Nanobody mutations at the RNA-binding domain of Ehrlichia chaffeensis Rho

A phenylalanine in a loop, beside strands rich in glycine and aliphatic residues, distinguished the site studied on the RNA-binding domain of transcription termination factor Rho 1 from Ehrlichia chaffeensis. All structures and binding outcomes described here were computed rather than measured.

The target sequence was: AAIGGGVVEILSDGFGFLRSPEANYAASGDDVYISAGQIKKFNLRTGDIVSGEIRAPSEKERYFTLVKAHSINFTD

The starting nanobody sequence was: EVQLVESGGGLVQAGGSLRLSCAASGFTFGSIGMGWYRQAPGKQRVVVASISNSGTTKYANSVKGRFTISRDNAKNTVYLQMNSLKPEDTAVYYCARAEFSGGVFRISWGQGTQVTVSS

Predicted starting complex, target first:
């Protein structure tokens, strides 16, 4: 499975992204989307350091999507 | 190769303070954040505090309000200010860095510094 990682940024609408060092943590088309449901499920907050499994975008999607969190703030 | 070197540990009475430092040598590539963990004798190593590369901090509930993580990017150094220390804070404290680059996630560890809080 593909692995993603980065720093969580939660937007005003309640979904978010993992921001990456390759984009200097700026918004980028390579960022990983995090649904509002996953944010609530894992109690994610802006600034959390996350790694996990990601999936490629479908035809209607612009971004990779986080599907399973493996590590949150250095905790497995 | 990058090394993480902790310092500032020691023996302190309950209610006292210590400031830990973690100096990172060499260039870091792919770093997404740094943190402090601690390991008490016979226990698992657990997260104490983290700071992302944007400067956002997180704390374990047991240390909120007493510990502060901060970073000096010019010195490539992360600090942990520990106030109002309690005997249960006694542990070896480890600096860690999370990296993600080229599809690989990795955590690098320092050697640890002992903090002992006497009652």
């Amino acid at each position: 499975a593909a692995i993603g990682g980065g720093v969580v940024e939660i937007l005003s609408d309640g979904f978010g992204f993992l921001r990456s060092p390759e984009a200097n943590y700026a918004a980028s088309g390579d960022d990983v989307y995090i649904s509002a449901g996953q944010i609530k499920k894992f109690n994610l907050r802006t600034g959390d350091i996350v790694s996990g499994e990601i999936r490629a975008p479908s035809e209607k999607e612009r971004y990779f999507t986080l599907v399973k969190a493996h590590s949150i703030n250095f905790t497995d | 190769e990058v090394q993480l070197v902790e310092s500032g540990g020691g023996l302190v009475q309950a209610g006292g303070s210590l400031r830990l430092s973690c100096a990172a040598s060499g260039f870091t590539f792919g770093s997404i954040g740094m943190g402090w963990y601690r390991q008490a004798p016979g226990k698992q190593r657990v997260v104490v505090a983290s700071i992302s590369n944007s400067g956002t901090t997180k704390y374990a509930n047991s240390v909120k309000g007493r510990f502060t993580i901060s970073r000096d990017n010019a010195k490539n150094t992360v600090y942990l200010q520990m106030n109002s220390l309690k005997p249960e804070d006694t542990a070896v404290y480890y600096c860690a860095r999370a990296e993600f680059s080229g599809g690989v996630f990795r955590i690098s560890w320092g050697q640890g510094t002992q903090v002992t809080v006497s009652s």

Residues were numbered sequentially along each chain, without an antibody scheme. Each candidate was made from, and compared with, the best design so far, called the template.

The first candidate had leucine in place of Ile32 in CDR1 and asparagine in place of Gly102 in CDR3. The predicted outcome was an improvement, and it became the template. Whereas the starting nanobody could not be placed reliably, Leu32 now rested against the target's Gly6, Val7, Pro21 and Ile49, and Asn102 grazed its Glu22. Leucine may have suited this nonpolar patch better than beta-branched isoleucine, although neither mutation was tested alone.

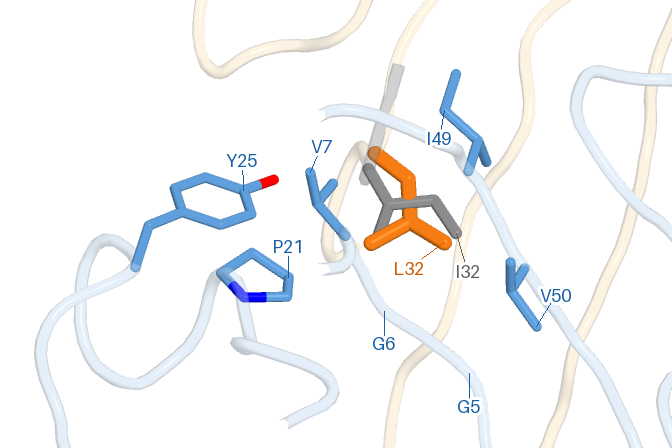
Leucine in place of Ile32 near target Gly6, Val7, Pro21 and Ile49, with the old side chain gray, the new orange and target residues blue. In every panel, a dashed line is a polar contact in that particular model; the discussion ignores those that don't recur across predictions.

The sequence containing leucine in place of Ser31, isoleucine in place of both Leu32 and Asn53, and glycine in place of Asn102 was predicted to bind more loosely. Ile32 additionally reached target Tyr25, and the Gly102 backbone hydrogen-bonded to target Glu22, but binder Phe100 lost its packing against target Ile3, which may have outweighed those gains.

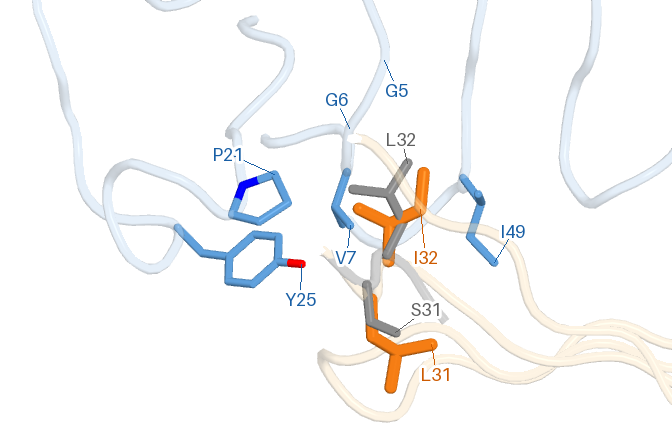
Isoleucine in place of Leu32 and leucine in place of Ser31, near target Pro21 and Tyr25.

A mutant with phenylalanine in place of Gly30, tyrosine in place of Gly33, valine in place of Arg97 and leucine in place of Ile107 was classed as strongly affinity-reducing in the model. No reliable complex emerged. Gly33 had lain close to the target's Ile49 and Phe74, perhaps leaving no room for a ring.

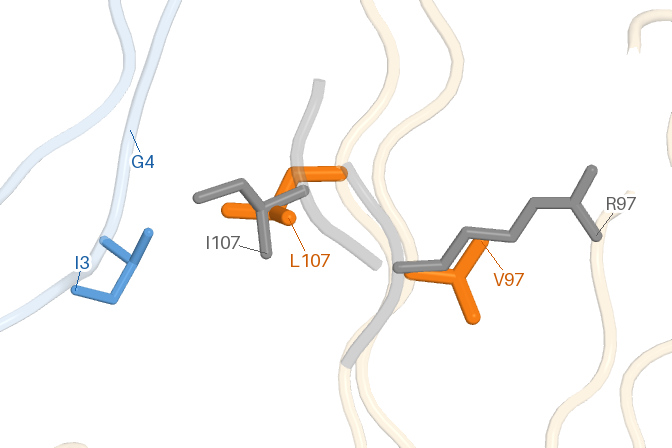
Leucine in place of Ile107 and valine in place of Arg97, near target Ile3 and Gly4, with the template overlaid on the new pose.

For the CDR2 variant with isoleucine in place of Asn53 and threonine in place of Ser54, predicted binding improved greatly, and both mutations were carried forward. Position 53 still lay against target Tyr25, and position 54 still brushed target Val7 and Gly47. Added nonpolar surface may have helped, but the unchanged contacts did not explain so large a gain.

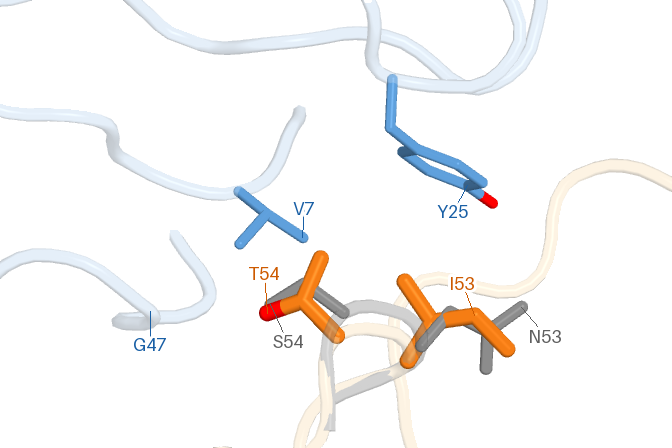
Isoleucine in place of Asn53 and threonine in place of Ser54, near target Val7, Tyr25 and Gly47.

With tryptophan in place of Gly30 and leucine in place of Met34, modelled engagement remained about steady, and the template was kept. The indole covered the target's Pro21 and Glu22, while Leu34, like methionine, only skimmed its Phe74. Broader CDR1 contact thus brought no evident benefit.

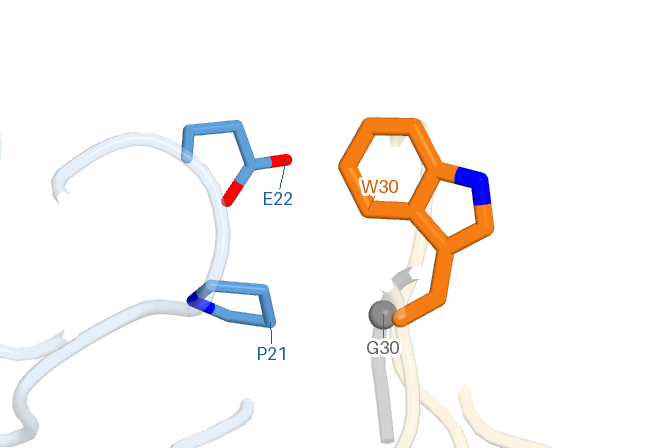
Tryptophan in place of Gly30, near target Pro21 and Glu22.

Isoleucine in place of Leu32, asparagine in place of Ile53, tyrosine in place of Phe100 and arginine in place of Gly103 were evaluated together, and the prediction was strongly unfavorable. Phe100 had lain along the target strand from Ile3 to Gly5, where a hydroxyl might have fitted poorly, but without a trustworthy pose no cause could be assigned.

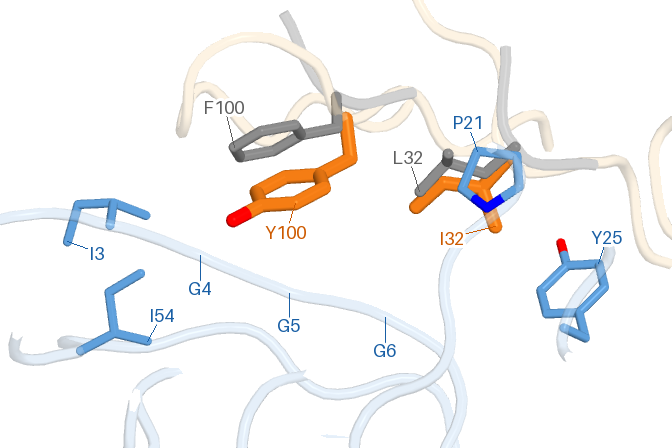
Isoleucine in place of Leu32 and tyrosine in place of Phe100, near target Ile3 to Gly6, with the template overlaid on the new pose.

CDR3 next received glycine in place of Asn102 and leucine in place of Val104, and the computed outcome was a decline. Position 102 stayed marginally in touch with target Glu22, and position 104 still had no stable partner, so the contacts offered no explanation.

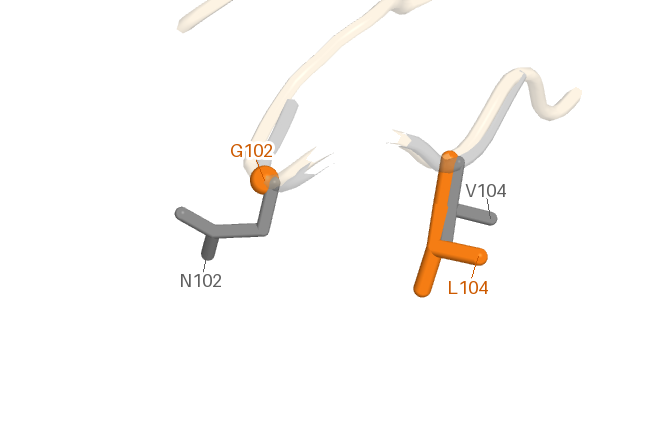
Glycine in place of Asn102 and leucine in place of Val104, with no target residue close enough to draw.

The sequence containing glycine in place of Thr54 and arginine in place of Gly103 was expected to bind far more loosely. Position 54 lost its light contact with target Val7 and Gly47, while arginine, like the glycine before it, merely grazed target Ile3. Altered flexibility in either loop may have contributed.

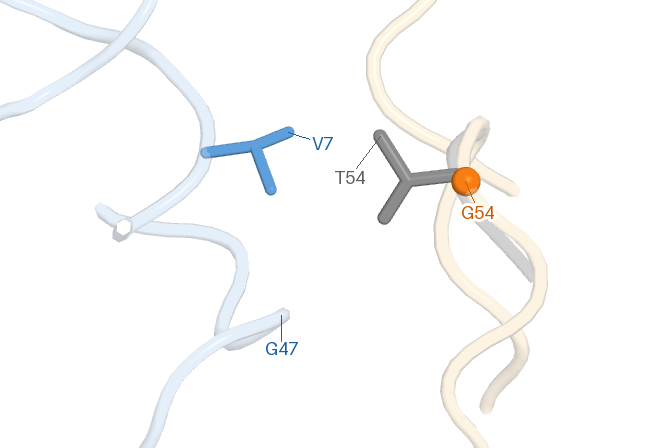
Glycine in place of Thr54, near target Val7 and Gly47.

The mutant with leucine in place of Ile53 and arginine in place of Gly103 was predicted to be strongly affinity-reducing. Leucine kept the contact with target Tyr25, arginine brushed target Ala2 and Ile3, and neighboring CDR2 residues gained packing. These contacts did not account for the loss, though the recurring arginine was a suspect.

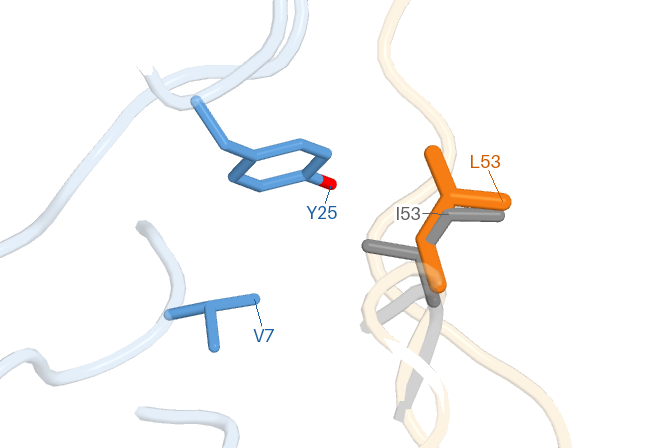
Leucine in place of Ile53, near target Val7 and Tyr25.

For the candidate with leucine in place of Ser31, isoleucine in place of Leu32, arginine in place of Gly103 and proline in place of Ile107, predicted binding deteriorated sharply. The template's Ser31 backbone had bonded to target Tyr25 and its Ile107 had met target Phe74, but the new complex was too uncertain to trace either interaction.

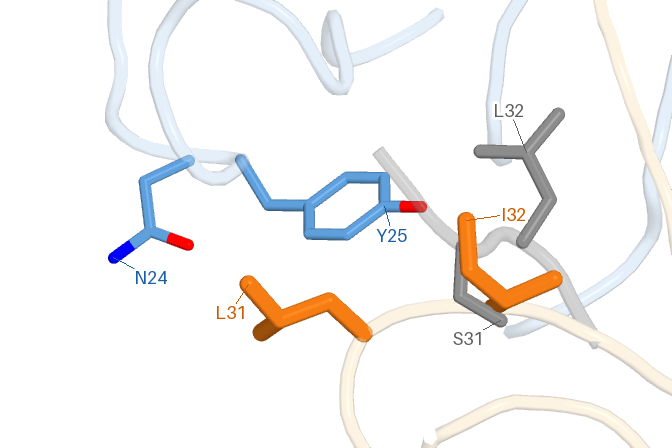
Isoleucine in place of Leu32 and leucine in place of Ser31, near target Asn24 and Tyr25, with the template overlaid on the new pose.

With isoleucine in place of Leu32 and histidine in place of Phe105, modelled engagement faded greatly, leaving no dependable pose. Phe105 had rested on the target's Ser51 and Ser71. The smaller, more polar histidine may have filled that space poorly, though its effect was inseparable from that of isoleucine.

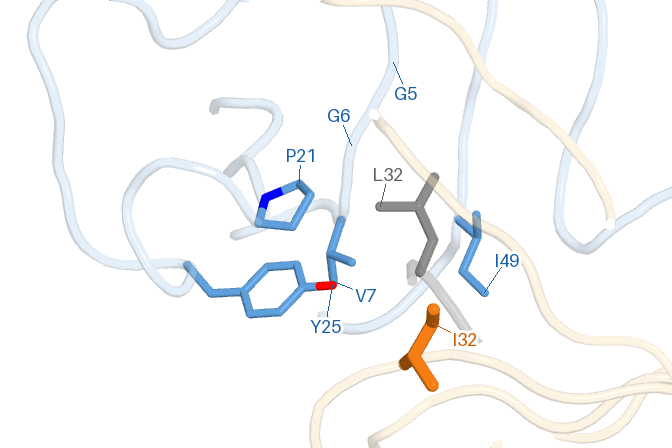
Isoleucine in place of Leu32, near target Val7, Pro21 and Ile49.

Aspartate in place of Leu32 was evaluated alongside histidine in place of Phe105, and the prediction was strongly unfavorable. Again the nanobody could not be placed with confidence. Burying a carboxylate on leucine's nonpolar patch would probably be costly, but the shared histidine could also have been responsible.

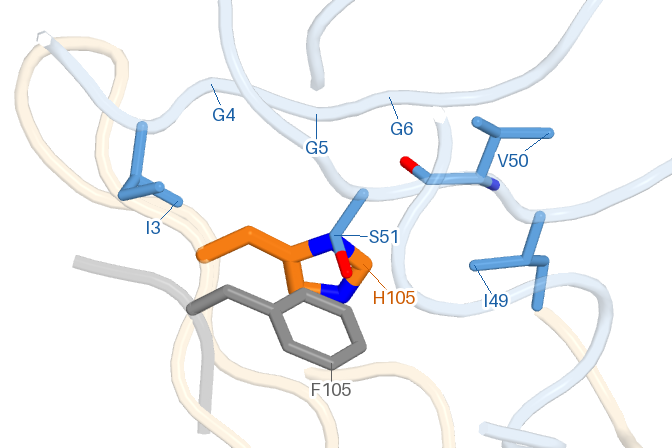
Histidine in place of Phe105, near target Ile49, Val50 and Ser51.

Another candidate carried asparagine in place of Ile53 and arginine in place of Gly103. The predicted outcome was essentially no change, and the template stood. Asn53 still met target Tyr25, Arg103 lightly reached target Ala2, Ile3, Ile54 and Phe64, and packing on target Val7 passed from binder Leu32 to Ser52 and Thr54. Arginine was therefore tolerable in this setting, and Ile53 apparently dispensable.

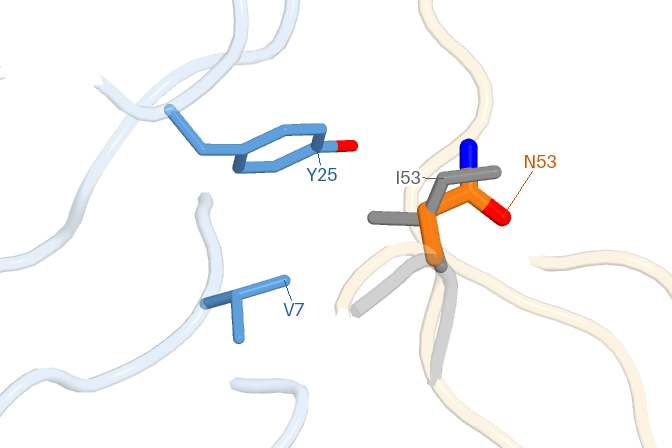
Asparagine in place of Ile53, near target Val7 and Tyr25.

The sequence containing threonine in place of Ser52, glycine in place of Asn102, leucine in place of Val104 and proline in place of Ile107 was predicted to bind more tightly, and became the template. The pose shifted. Ser52 had hydrogen-bonded to the backbone of target Gly47 and leaned on target Ile49, whereas Thr52 simply packed against that glycine. Leu104 now reached target Ile3, and Pro107 kept the contact with target Phe74.

Elsewhere, binder Ser50 and Thr54 gained hydrogen bonds to the target backbone at Asn73 and Thr46, respectively. Binder Ala98 settled on target Ile49, while Leu32 withdrew from target Gly6, Val7 and Ile49. Because the mutations at 102 and 104 had fared worse as a pair, their effect seemed to depend on the accompanying changes.

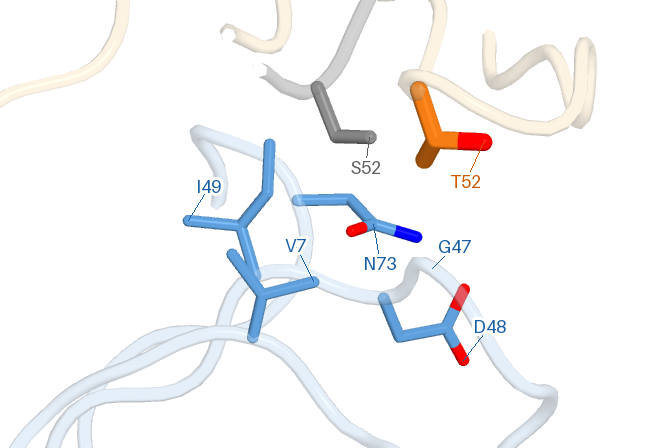
Threonine in place of Ser52, near target Gly47, Ile49 and Asn73.

A mutant with tryptophan in place of both Arg97 and Gly103, valine in place of Phe100 and tyrosine in place of Pro107 was computed to be strongly affinity-reducing, with no credible pose. Phe100 had covered target Gly5, Gly6 and Ile49, and the Gly103 backbone had bonded to target Gly5 and Ser51. Redistributing so much bulk plausibly spoiled this close CDR3 fit.

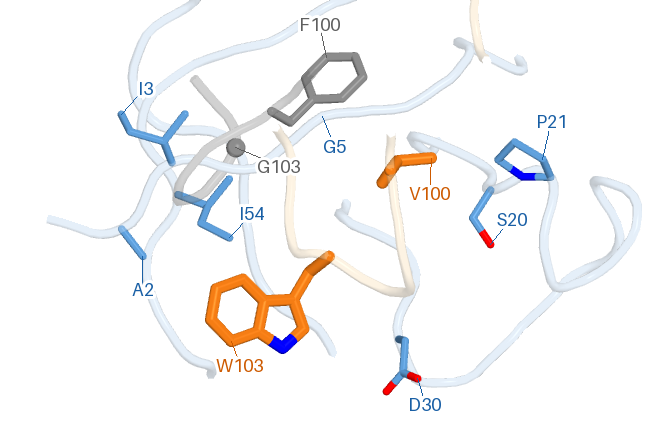
Tryptophan in place of Gly103 and valine in place of Phe100, near target Ile3 and Gly5, with the template overlaid on the new pose.

For the variant with arginine in place of Gly103 and valine in place of Leu104, predicted binding deteriorated greatly. Arginine kept the backbone bond to target Gly5 and added contacts with target Gly4, Asp30 and Phe64. However, binder positions 103 and 105 lost their backbone bonds to target Ser51, and the shorter valine left target Ile3. Those losses probably mattered more than the additions.

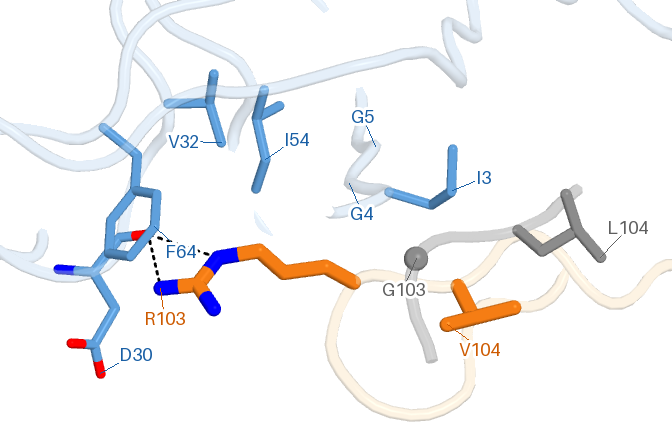
Arginine in place of Gly103 and valine in place of Leu104, near target Ile3, Gly5, Asp30 and Phe64.

With asparagine in place of Thr52 and isoleucine in place of Ala98, modelled engagement faded severely, and no reliable arrangement was found. Thr52 had sat against target Gly47, and Ala98 against target Ile49 and Phe74, so either replacement may have crowded the interface.

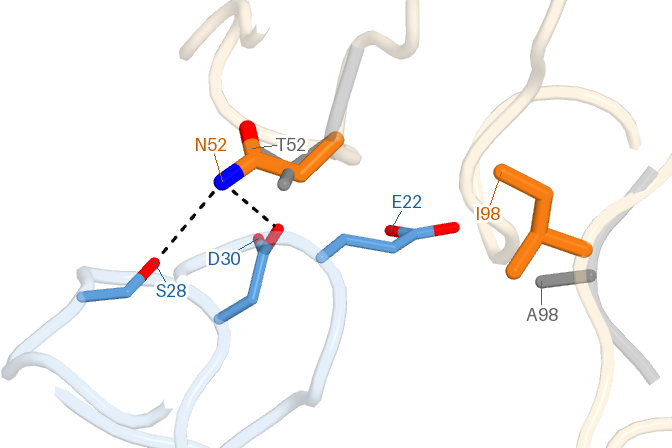
Asparagine in place of Thr52 and isoleucine in place of Ala98, with target Glu22, Ser28 and Asp30 and the template overlaid on the new pose.

The best design overall was the fourteenth candidate, which differed from the start by Leu32, Thr52, Ile53, Thr54, Leu104 and Pro107. Its predicted binding was far better than that of the starting nanobody, although its interface was modelled with only moderate confidence.

Its sequence was: EVQLVESGGGLVQAGGSLRLSCAASGFTFGSLGMGWYRQAPGKQRVVVASITITGTTKYANSVKGRFTISRDNAKNTVYLQMNSLKPEDTAVYYCARAEFSGGLFRPSWGQGTQVTVSS

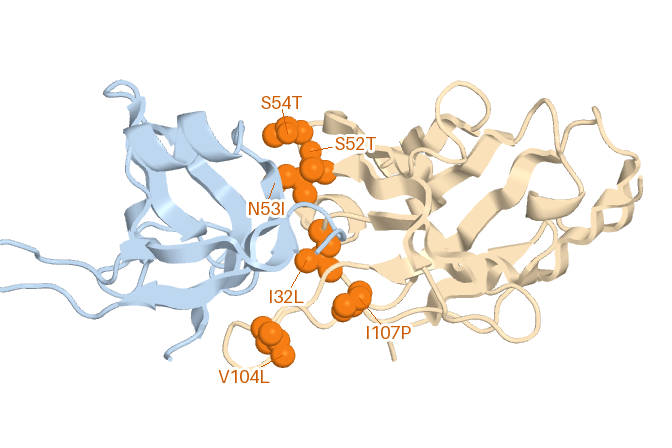
The whole final complex, with the target pale blue, the binder pale orange and side chains that differ from the start as orange spheres.

Taken together, the predictions favored a binder that surrounded target Phe74 with largely nonpolar side chains, here framework Tyr37 and Val47 with Ala98, Phe105 and Pro107 of CDR3. Along the target's strands, they favored phenylalanine at binder position 100, leucine at 104 to reach target Ile3, and glycine at 103, whose backbone bonded to target Gly5 and Ser51. Binder Leu32 and Ile53 supplied aliphatic packing against target Pro21 and Tyr25, while the small hydroxyl-bearing Ser50 and Thr54 bonded to the target backbone.

The predictions disfavored candidates with isoleucine or aspartate at binder position 32, histidine at 105, added bulk at 33 or 98 and, with one exception, a large residue at 103. Since every candidate combined mutations, these preferences remained inferences, but they suggested that this target called for a close fit against its strands more than for additional contacts.